Engineer: The target is a MafI family immunity protein from Stenotrophomonas maltophilia.

Target sequence: MTPNGAAARCCCVTPTATVCASPPILAMTTDACARLRAIGGLLMDRLPEGRVAIALDLLDRNEIPMALDQLCSDIDECGMALSRAEYLQLCDLNTALGQPVAPATMRRLRKLDGGSA

Starting minibinder: QTLEIRAGHDDARDLDMVRALVRYTLWQQGRLPERADLLVRITYPSGSVAEFRAHVRLDDGALRVEVRPA

This is the structural model for those sequences.
């Protein structure tokens, strides 16, 4: 529960039992947060105003898996074209964060990059 | 039907944020209704409770959620 529980996975995981130092999970979630913020920033001008802002707001609140789910949902609902590289980055983030995005949503996103089944 | 959500922040109250909470919560619970109208009850860290209405449908495997005030 403490170092590798679900709650710790949201923002913190640490290999040490002592909590006075910065935990290692903060570094992991910071990396995922930075990656997600970068791709969200690239997509911001391509989505209707306010949609990427919700995902970015969730990132600011440290709700990283939910932010990814929201971003992917916004892309899907708007039918926004993706490059293959953008799609693969979202897939990589989905895997890294424990599959917060439904497989059906990821399949729909794949169609947006011109991919085929 | 009622959906209970515990929000992590007291200012997560605008309809777009609530829509995000509802969609994510349903997915995490494995609830993928083809079509449903839900009363959404959100409990905030302060202990306050807000209610919303959500229309949920499954569109080619993906949940679509619309939220309005209760």
């Amino acid at each position: 529960m403490t170092p590798n529980g679900a709650a710790a996975r949201c923002c913190c995981v640490t290999p040490t039992a002592t909590v006075c130092a910065s935990p290692p999970i903060l570094a992991m979630t910071t990396d995922a947060c930075a990656r997600l913020r970068a791709i969200g920033g690239l997509l911001m001008d391509r989505l209707p105003e306010g949609r990427v802002a919700i995902a970015l707001d969730l990132l600011d609140r440290n709700e990283i898996p939910m932010a990814l789910d929201q971003l992917c949902s916004d892309i899907d609902e708007c039918g926004m074209a993706l490059s293959r590289a953008e799609y693969l980055q979202l897939c990589d983030l989905n895997t890294a964060l424990g599959q917060p995005v439904a497989p059906a949503t990821m399949r729909r996103l794949r169609k947006l990059d011109g991919g085929s089944a | 039907q009622t959906l209970e959500i515990r929000a992590g922040h007291d200012d997560a109250r605008d309809l777009d944020m609530v829509r995000a909470l509802v969609r994510y919560t349903l997915w995490q619970q494995g609830r993928l209704p083809e079509r449903a109208d839900l009363l959404v009850r959100i409990t905030y860290p302060s202990g306050s409770v807000a209610e919303f209405r959500a229309h949920v449908r499954l569109d080619d495997g993906a949940l679509r959620v619309e939220v309005r005030p209760a």

None of these binders has been made or tested, so all structures and outcomes are predictions.

Is the H9A+G61V variant predicted to be the better binder?

Analyst: No, it is predicted far worse, so the starting design remains the incumbent, on which each round builds. Alanine removes the binder's His9 ring, which rests against target Arg61 and hydrogen-bonds to its backbone. Valine enlarges binder Gly61, in a loop grazing target Ala104. The variant has no reliable pose, and neither mutation can be singled out.

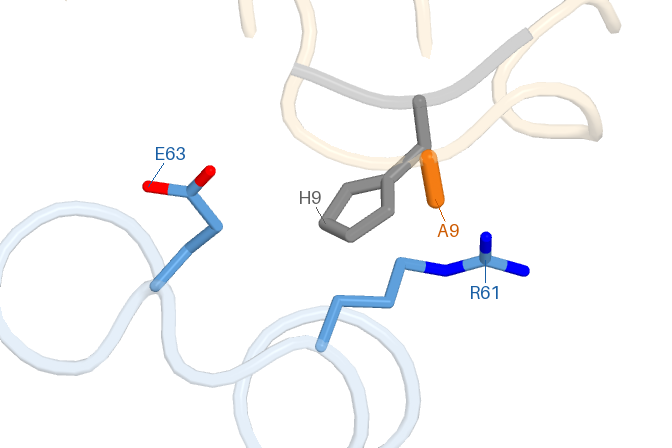
H9A near target Arg61 and Glu63, with the old side chain gray, the new one orange and target residues blue. Each close-up shows one of several predicted models, with close polar atoms joined by dashes; some don't hold up in repeat predictions, and the text doesn't count them.

Engineer: How does R19P+D60E+G61E alter the interaction?

Analyst: The predicted interaction is diminished, with no dependable placement. Replacing binder Arg19 removes a like charge near target Arg51, but proline may disrupt the first helix. Lengthening binder Asp60 could also disturb its salt bridge to target Arg108.

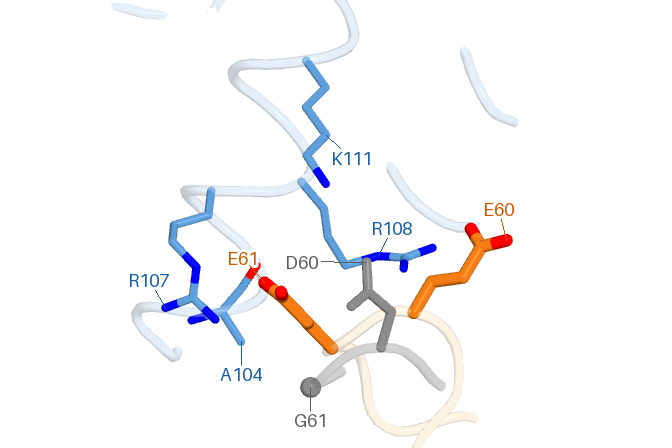
D60E+G61E overlaid on the earlier pose, near target Ala104, Arg107, Arg108 and Lys111.

Engineer: Does D14L+M17I+R23K strengthen binding?

Analyst: No, predicted binding gets far weaker, and the new contacts are uncertain. The binder's helical Arg23 pairs with target Asp69 and hydrogen-bonds to Ser73 and Thr105, a network lysine may not reproduce. Branched isoleucine may also fit poorly where binder Met17 meets target Ile54 and Leu58.

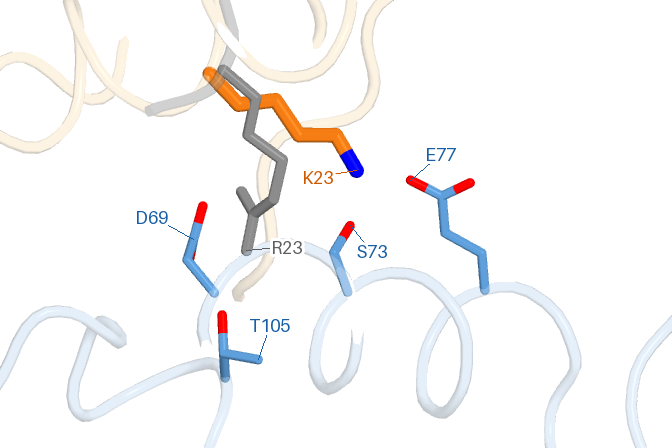
R23K overlaid on the earlier pose, near target Asp69, Ser73, Glu77 and Thr105.

Engineer: Is A20Q+R23E+D59Y expected to bind better?

Analyst: No, it is predicted far worse, without a convincing pose. Binder Arg23 and Asp59 give up the charges that pair with target Asp69 and Arg108. That could explain the result, whatever glutamine does where binder Ala20 meets target Gln70.

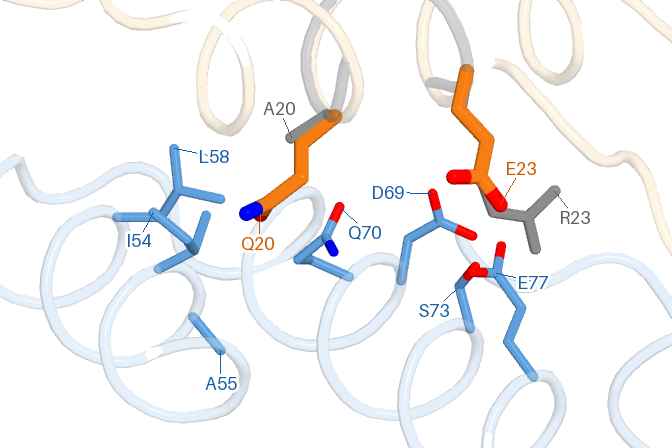
A20Q+R23E overlaid on the earlier pose, near target Leu58, Asp69, Gln70 and Ser73.

Engineer: What does M17N+D59W+L63Y do to the interaction?

Analyst: The modelled interaction is greatly diminished, and the placement is unclear. Polar asparagine at binder position 17 seems ill suited to the target's hydrophobic Ile54 and Leu58, while tryptophan cannot keep the salt bridge to target Arg108. Binder Leu63 has no consistent contact to lose.

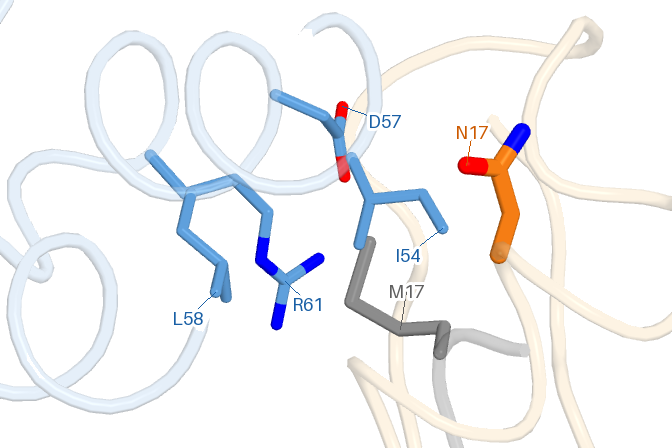
M17N beside target Ile54, Asp57, Leu58 and Arg61.

Engineer: Does R23A+D59N make binding stronger?

Analyst: No, binding is predicted to be far weaker, with no trustworthy pose. Both mutations neutralize salt-bridging binder residues, one in the helix and one in a strand. Losing the links to target Asp69 and Arg108 together is a plausible cause.

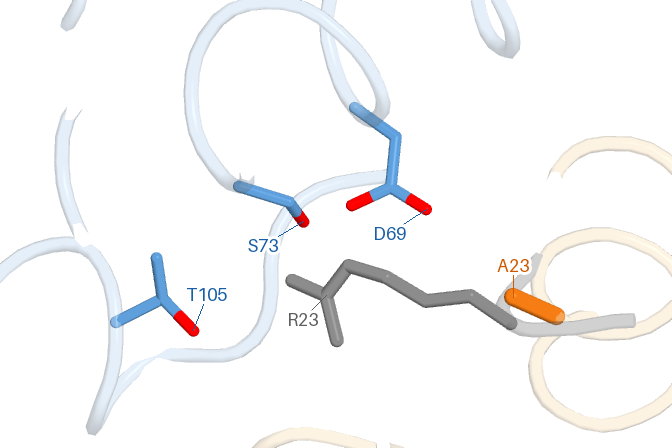
R23A beside target Asp69, Ser73 and Thr105.

Engineer: Is G8S+L21M+W27R predicted to be the better binder?

Analyst: Yes, it is predicted better and becomes the incumbent. Binder Ser8 gains a hydrogen bond to target Glu63, where glycine had no steady contact. Binder Met21 touches target Met66 more lightly than leucine did. Binder Arg27 keeps tryptophan's contact with target Ala102, but loses Val101, Pro103 and the hydrogen bond to the Pro100 backbone. The new loop bond may help, though the contacts alone hardly explain the gain.

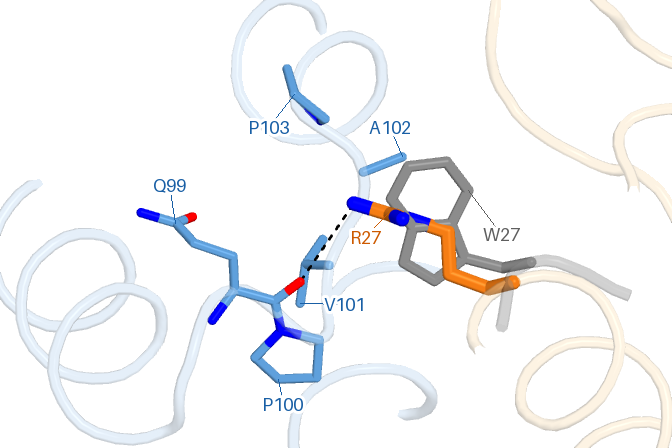
W27R beside the target stretch from Gln99 to Pro103.

Engineer: How does D16L+Y24V change the interaction?

Analyst: It is diminished in the prediction. Binder Tyr24 lies across target Pro65, Met66 and Asp69, whereas valine meets target Leu58 in a shifted pose. Binder position 16 moves from target Ile54 to Arg51. Binder Arg19 gains a salt bridge to target Glu77, but binder Asp11 loses its bridge to target Arg61. The aromatic ring may help seat the helix.

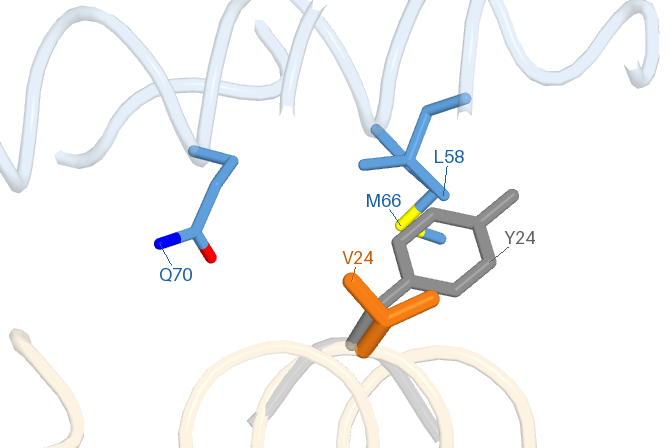
Y24V near target Leu58, Met66 and Gln70, with the old binder overlaid on the new pose.

Engineer: Does H9E+Y24A+F52Y strengthen binding?

Analyst: No, computed binding gets far weaker, and no reliable pose emerges. Alanine strips away the binder's Tyr24 ring, while glutamate replaces the histidine lying against target Arg61. Binder Phe52, in a strand, has no regular target contact.

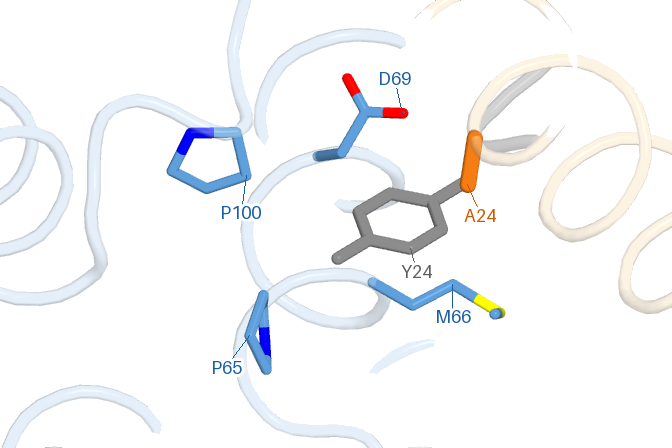
Y24A beside target Pro65, Met66, Asp69 and Pro100.

Engineer: Is R27M+G61Y predicted to beat the incumbent?

Analyst: No, it is predicted worse. Binder Met27 only brushes target Ala102, where arginine sat closely, and binder Tyr61 still just grazes target Ala104 despite its bulk. Binder Arg23 also loses a hydrogen bond to target Gln70, so the variant seems to give up contact for nothing.

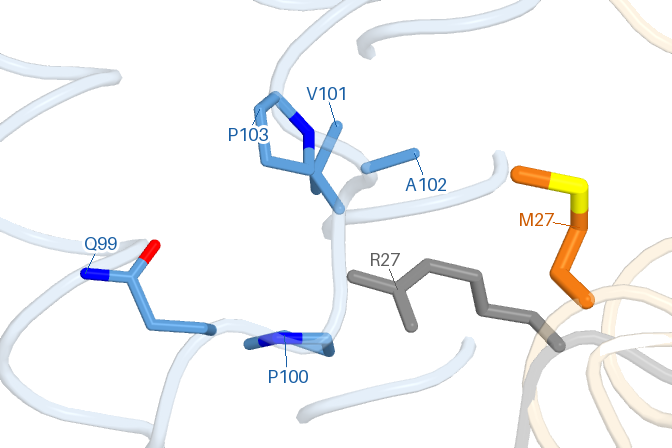
R27M beside the target stretch from Gln99 to Pro103.

Engineer: How does D11Q+R23V+R64Q affect the interaction?

Analyst: The predicted interaction is sharply diminished, leaving the pose uncertain. In the incumbent, binder Asp11, Arg23 and Arg64 pair with target Arg61, Asp69 and Asp76, respectively. Losing those bridges probably outweighs any relief of repulsion between binder Arg64 and target Arg108.

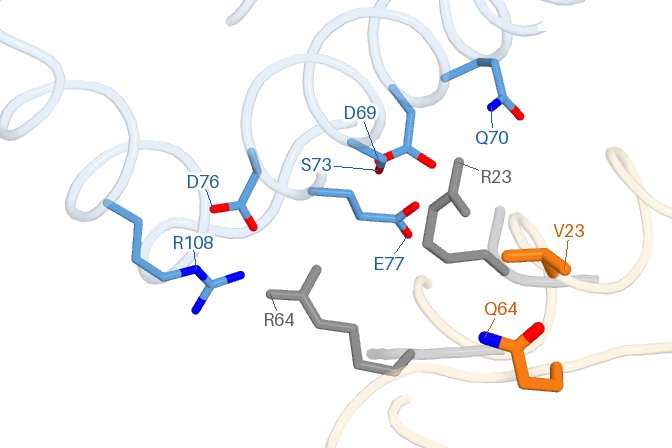
R23V+R64Q near target Asp69, Ser73, Asp76 and Arg108.

Engineer: Does R23E+R27I+G61A tighten binding?

Analyst: No, predicted binding gets far weaker, with no clear placement. Glutamate at binder position 23 would face target Asp69, likely turning attraction into repulsion. Replacing binder Arg27 removes further positive charge from the same helix.

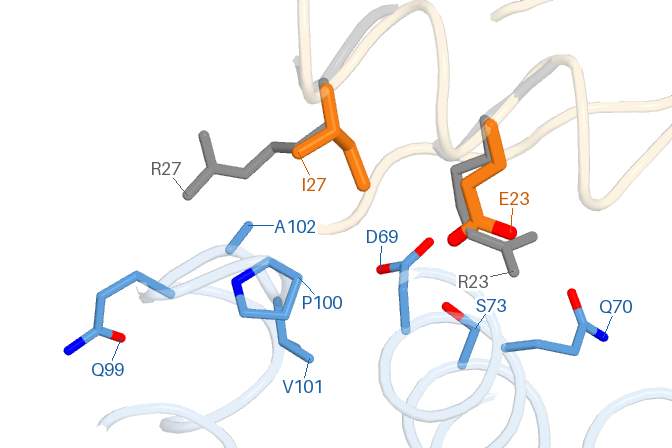
R23E+R27I overlaid on the earlier pose, near target Asp69, Gln70, Pro100 and Ala102.

Engineer: Is S8N+A12Y+R23H expected to be the better binder?

Analyst: No, it is predicted comparable, so the incumbent stays. Binder Asn8 keeps the hydrogen bond to target Glu63. Where alanine only grazed target Arg61, binder Tyr12 rests against it and Glu63, hydrogen-bonding to the latter. Binder His23 reduces arginine's network to a hydrogen bond with target Asp69. Gains in the loop may offset losses in the helix.

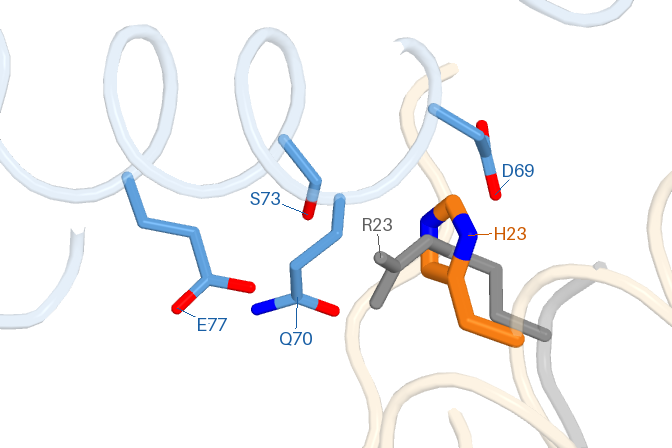
R23H beside target Asp69, Gln70, Ser73 and Glu77.

Engineer: How does H9E+Y24A alter the interaction?

Analyst: It is predicted to be greatly diminished, without a dependable pose. This pair is therefore damaging even without F52Y. Lost ring contacts with target Arg61 and around Met66 are a likely reason, but the two mutations remain unseparated.

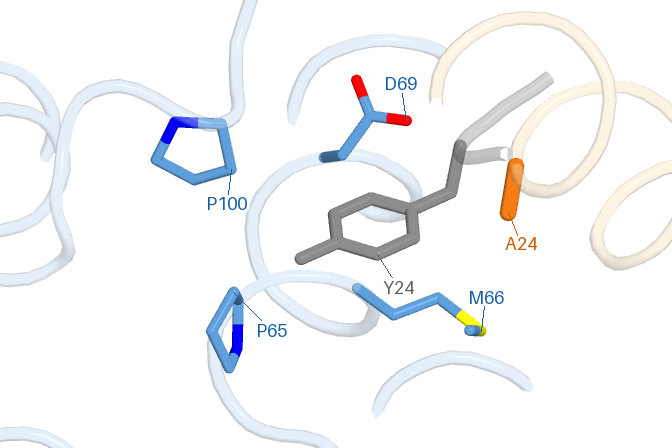
Y24A near target Pro65, Met66, Asp69 and Pro100.

Engineer: Does R23D+R64D strengthen binding?

Analyst: No, modelled binding gets far weaker, and the new contacts are unresolved. Both binder arginines become acids where they had paired with target Asp69 and Asp76, so charge repulsion is a reasonable explanation.

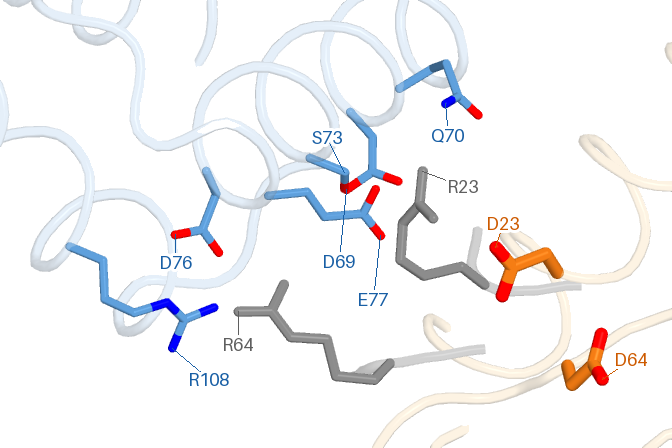
R23D+R64D near target Asp69, Asp76, Glu77 and Arg108.

Engineer: Is A20L+R27V predicted to bind better?

Analyst: No, it is predicted far worse, with no credible placement. Binder Ala20 lightly touches target Leu58, Met66 and Gln70, and leucine's branched shape may fit badly there. Valine at binder position 27 lacks arginine's reach toward target Ala102 and is less suited to a helix.

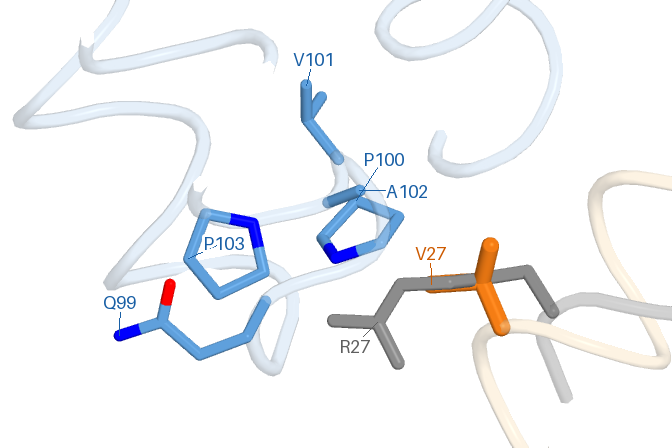
R27V beside the target stretch from Gln99 to Pro103.

Engineer: What does A20Q+R23M+D59A do to the interaction?

Analyst: The predicted interaction is enhanced, making this the incumbent. Binder Gln20 settles against target Leu58, which alanine only brushed. Binder Met23 merely grazes target Gln70, binder Ala59 has no steady contact, and their former bridges to target Asp69 and Arg108 are gone.

The pose shifts, too. Binder His9 leaves target Arg61 for Asn62 and Glu63, hydrogen-bonding to the Asn62 backbone, while binder Ser8 loses its hydrogen bond and Asp11 its salt bridge. The new fit may compensate, so those bridges are evidently dispensable in some combinations.

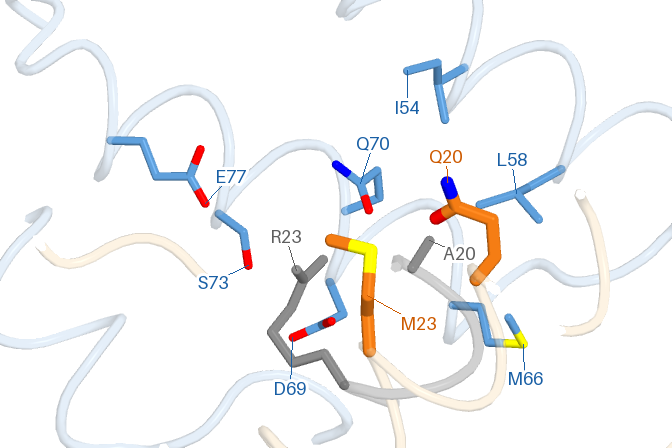
A20Q+R23M near target Leu58, Met66, Asp69 and Gln70.

Engineer: Does M23R+Y24F strengthen binding?

Analyst: Yes, it strengthens predicted binding, and both mutations carry forward. Where methionine made slight contact, binder Arg23 hydrogen-bonds to target Gln70 and Ser73 and now pairs with Glu77. Binder Phe24 keeps tyrosine's contacts with target Met66, Asp69 and Pro100 and adds Pro65, suggesting the hydroxyl is unnecessary. Meanwhile, binder Arg27 gives up hydrogen bonds to target Gln70 and Ser73, and binder Met17 leaves target Met66. Neither mutation can take sole credit.

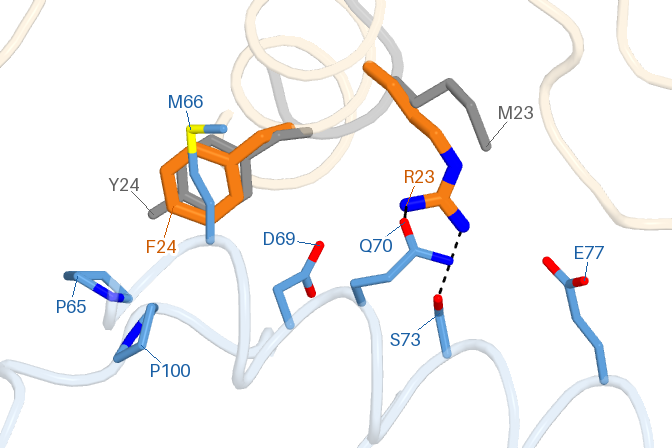
M23R+Y24F near target Pro65, Met66, Gln70, Ser73 and Glu77.

Engineer: Is R23K+R27E predicted to be the better binder?

Analyst: No, it is predicted far worse and cannot be placed reliably. Binder Arg27 now forms a salt bridge with target Asp69, which glutamate would probably repel. Lysine keeps the charge at binder position 23 but may not span target Gln70, Ser73 and Glu77.

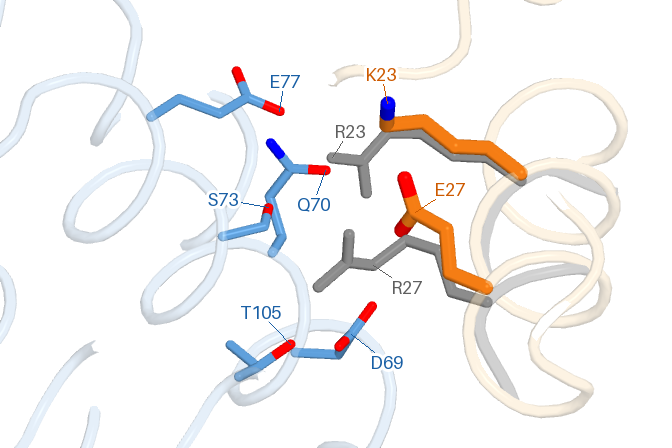
R23K+R27E overlaid on the earlier pose, near target Asp69, Gln70, Ser73 and Glu77.

Engineer: Which design ranks best overall?

Analyst: The one carrying G8S+A20Q+L21M+Y24F+W27R+D59A. It is predicted far better than the start, with a confidently modelled interface.

Its sequence: QTLEIRASHDDARDLDMVRQMVRFTLRQQGRLPERADLLVRITYPSGSVAEFRAHVRLADGALRVEVRPA

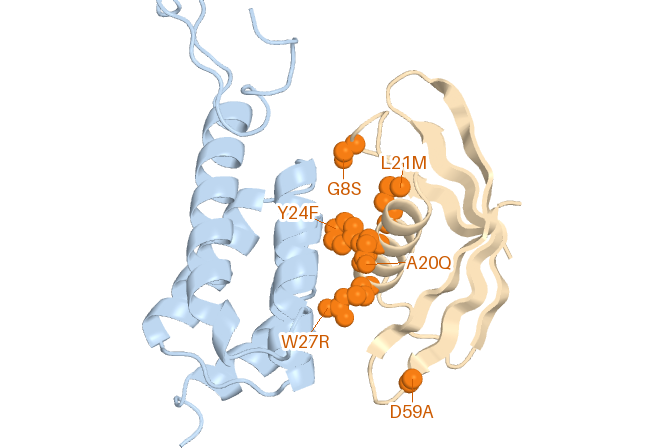
The whole final complex, with the target pale blue, the binder pale orange and side chains that differ from the start as orange spheres.

Engineer: What does this target want from a binder?

Analyst: The predictions favor a helix that combines close packing with positive charge. An aromatic ring at binder position 24 covers target Pro65, Met66, Asp69 and Pro100. Flexible binder Met17 and Gln20 meet target Leu58, and binder Met21 meets target Met66. Arginines at binder positions 23 and 27 pair with target Glu77 and Asp69, while binder Gln28 hydrogen-bonds to the target's Pro100 backbone.

They also favor a polar loop before that helix, with binder His9 against target Asn62 and Glu63, and binder Asp14 and the Asp11 backbone holding target Arg61.

They disfavor acids at binder positions 23 and 27, small side chains at 24 and proline within the helix. Because the mutations come in groups, each of these preferences is an inference that depends on its neighbors and the pose.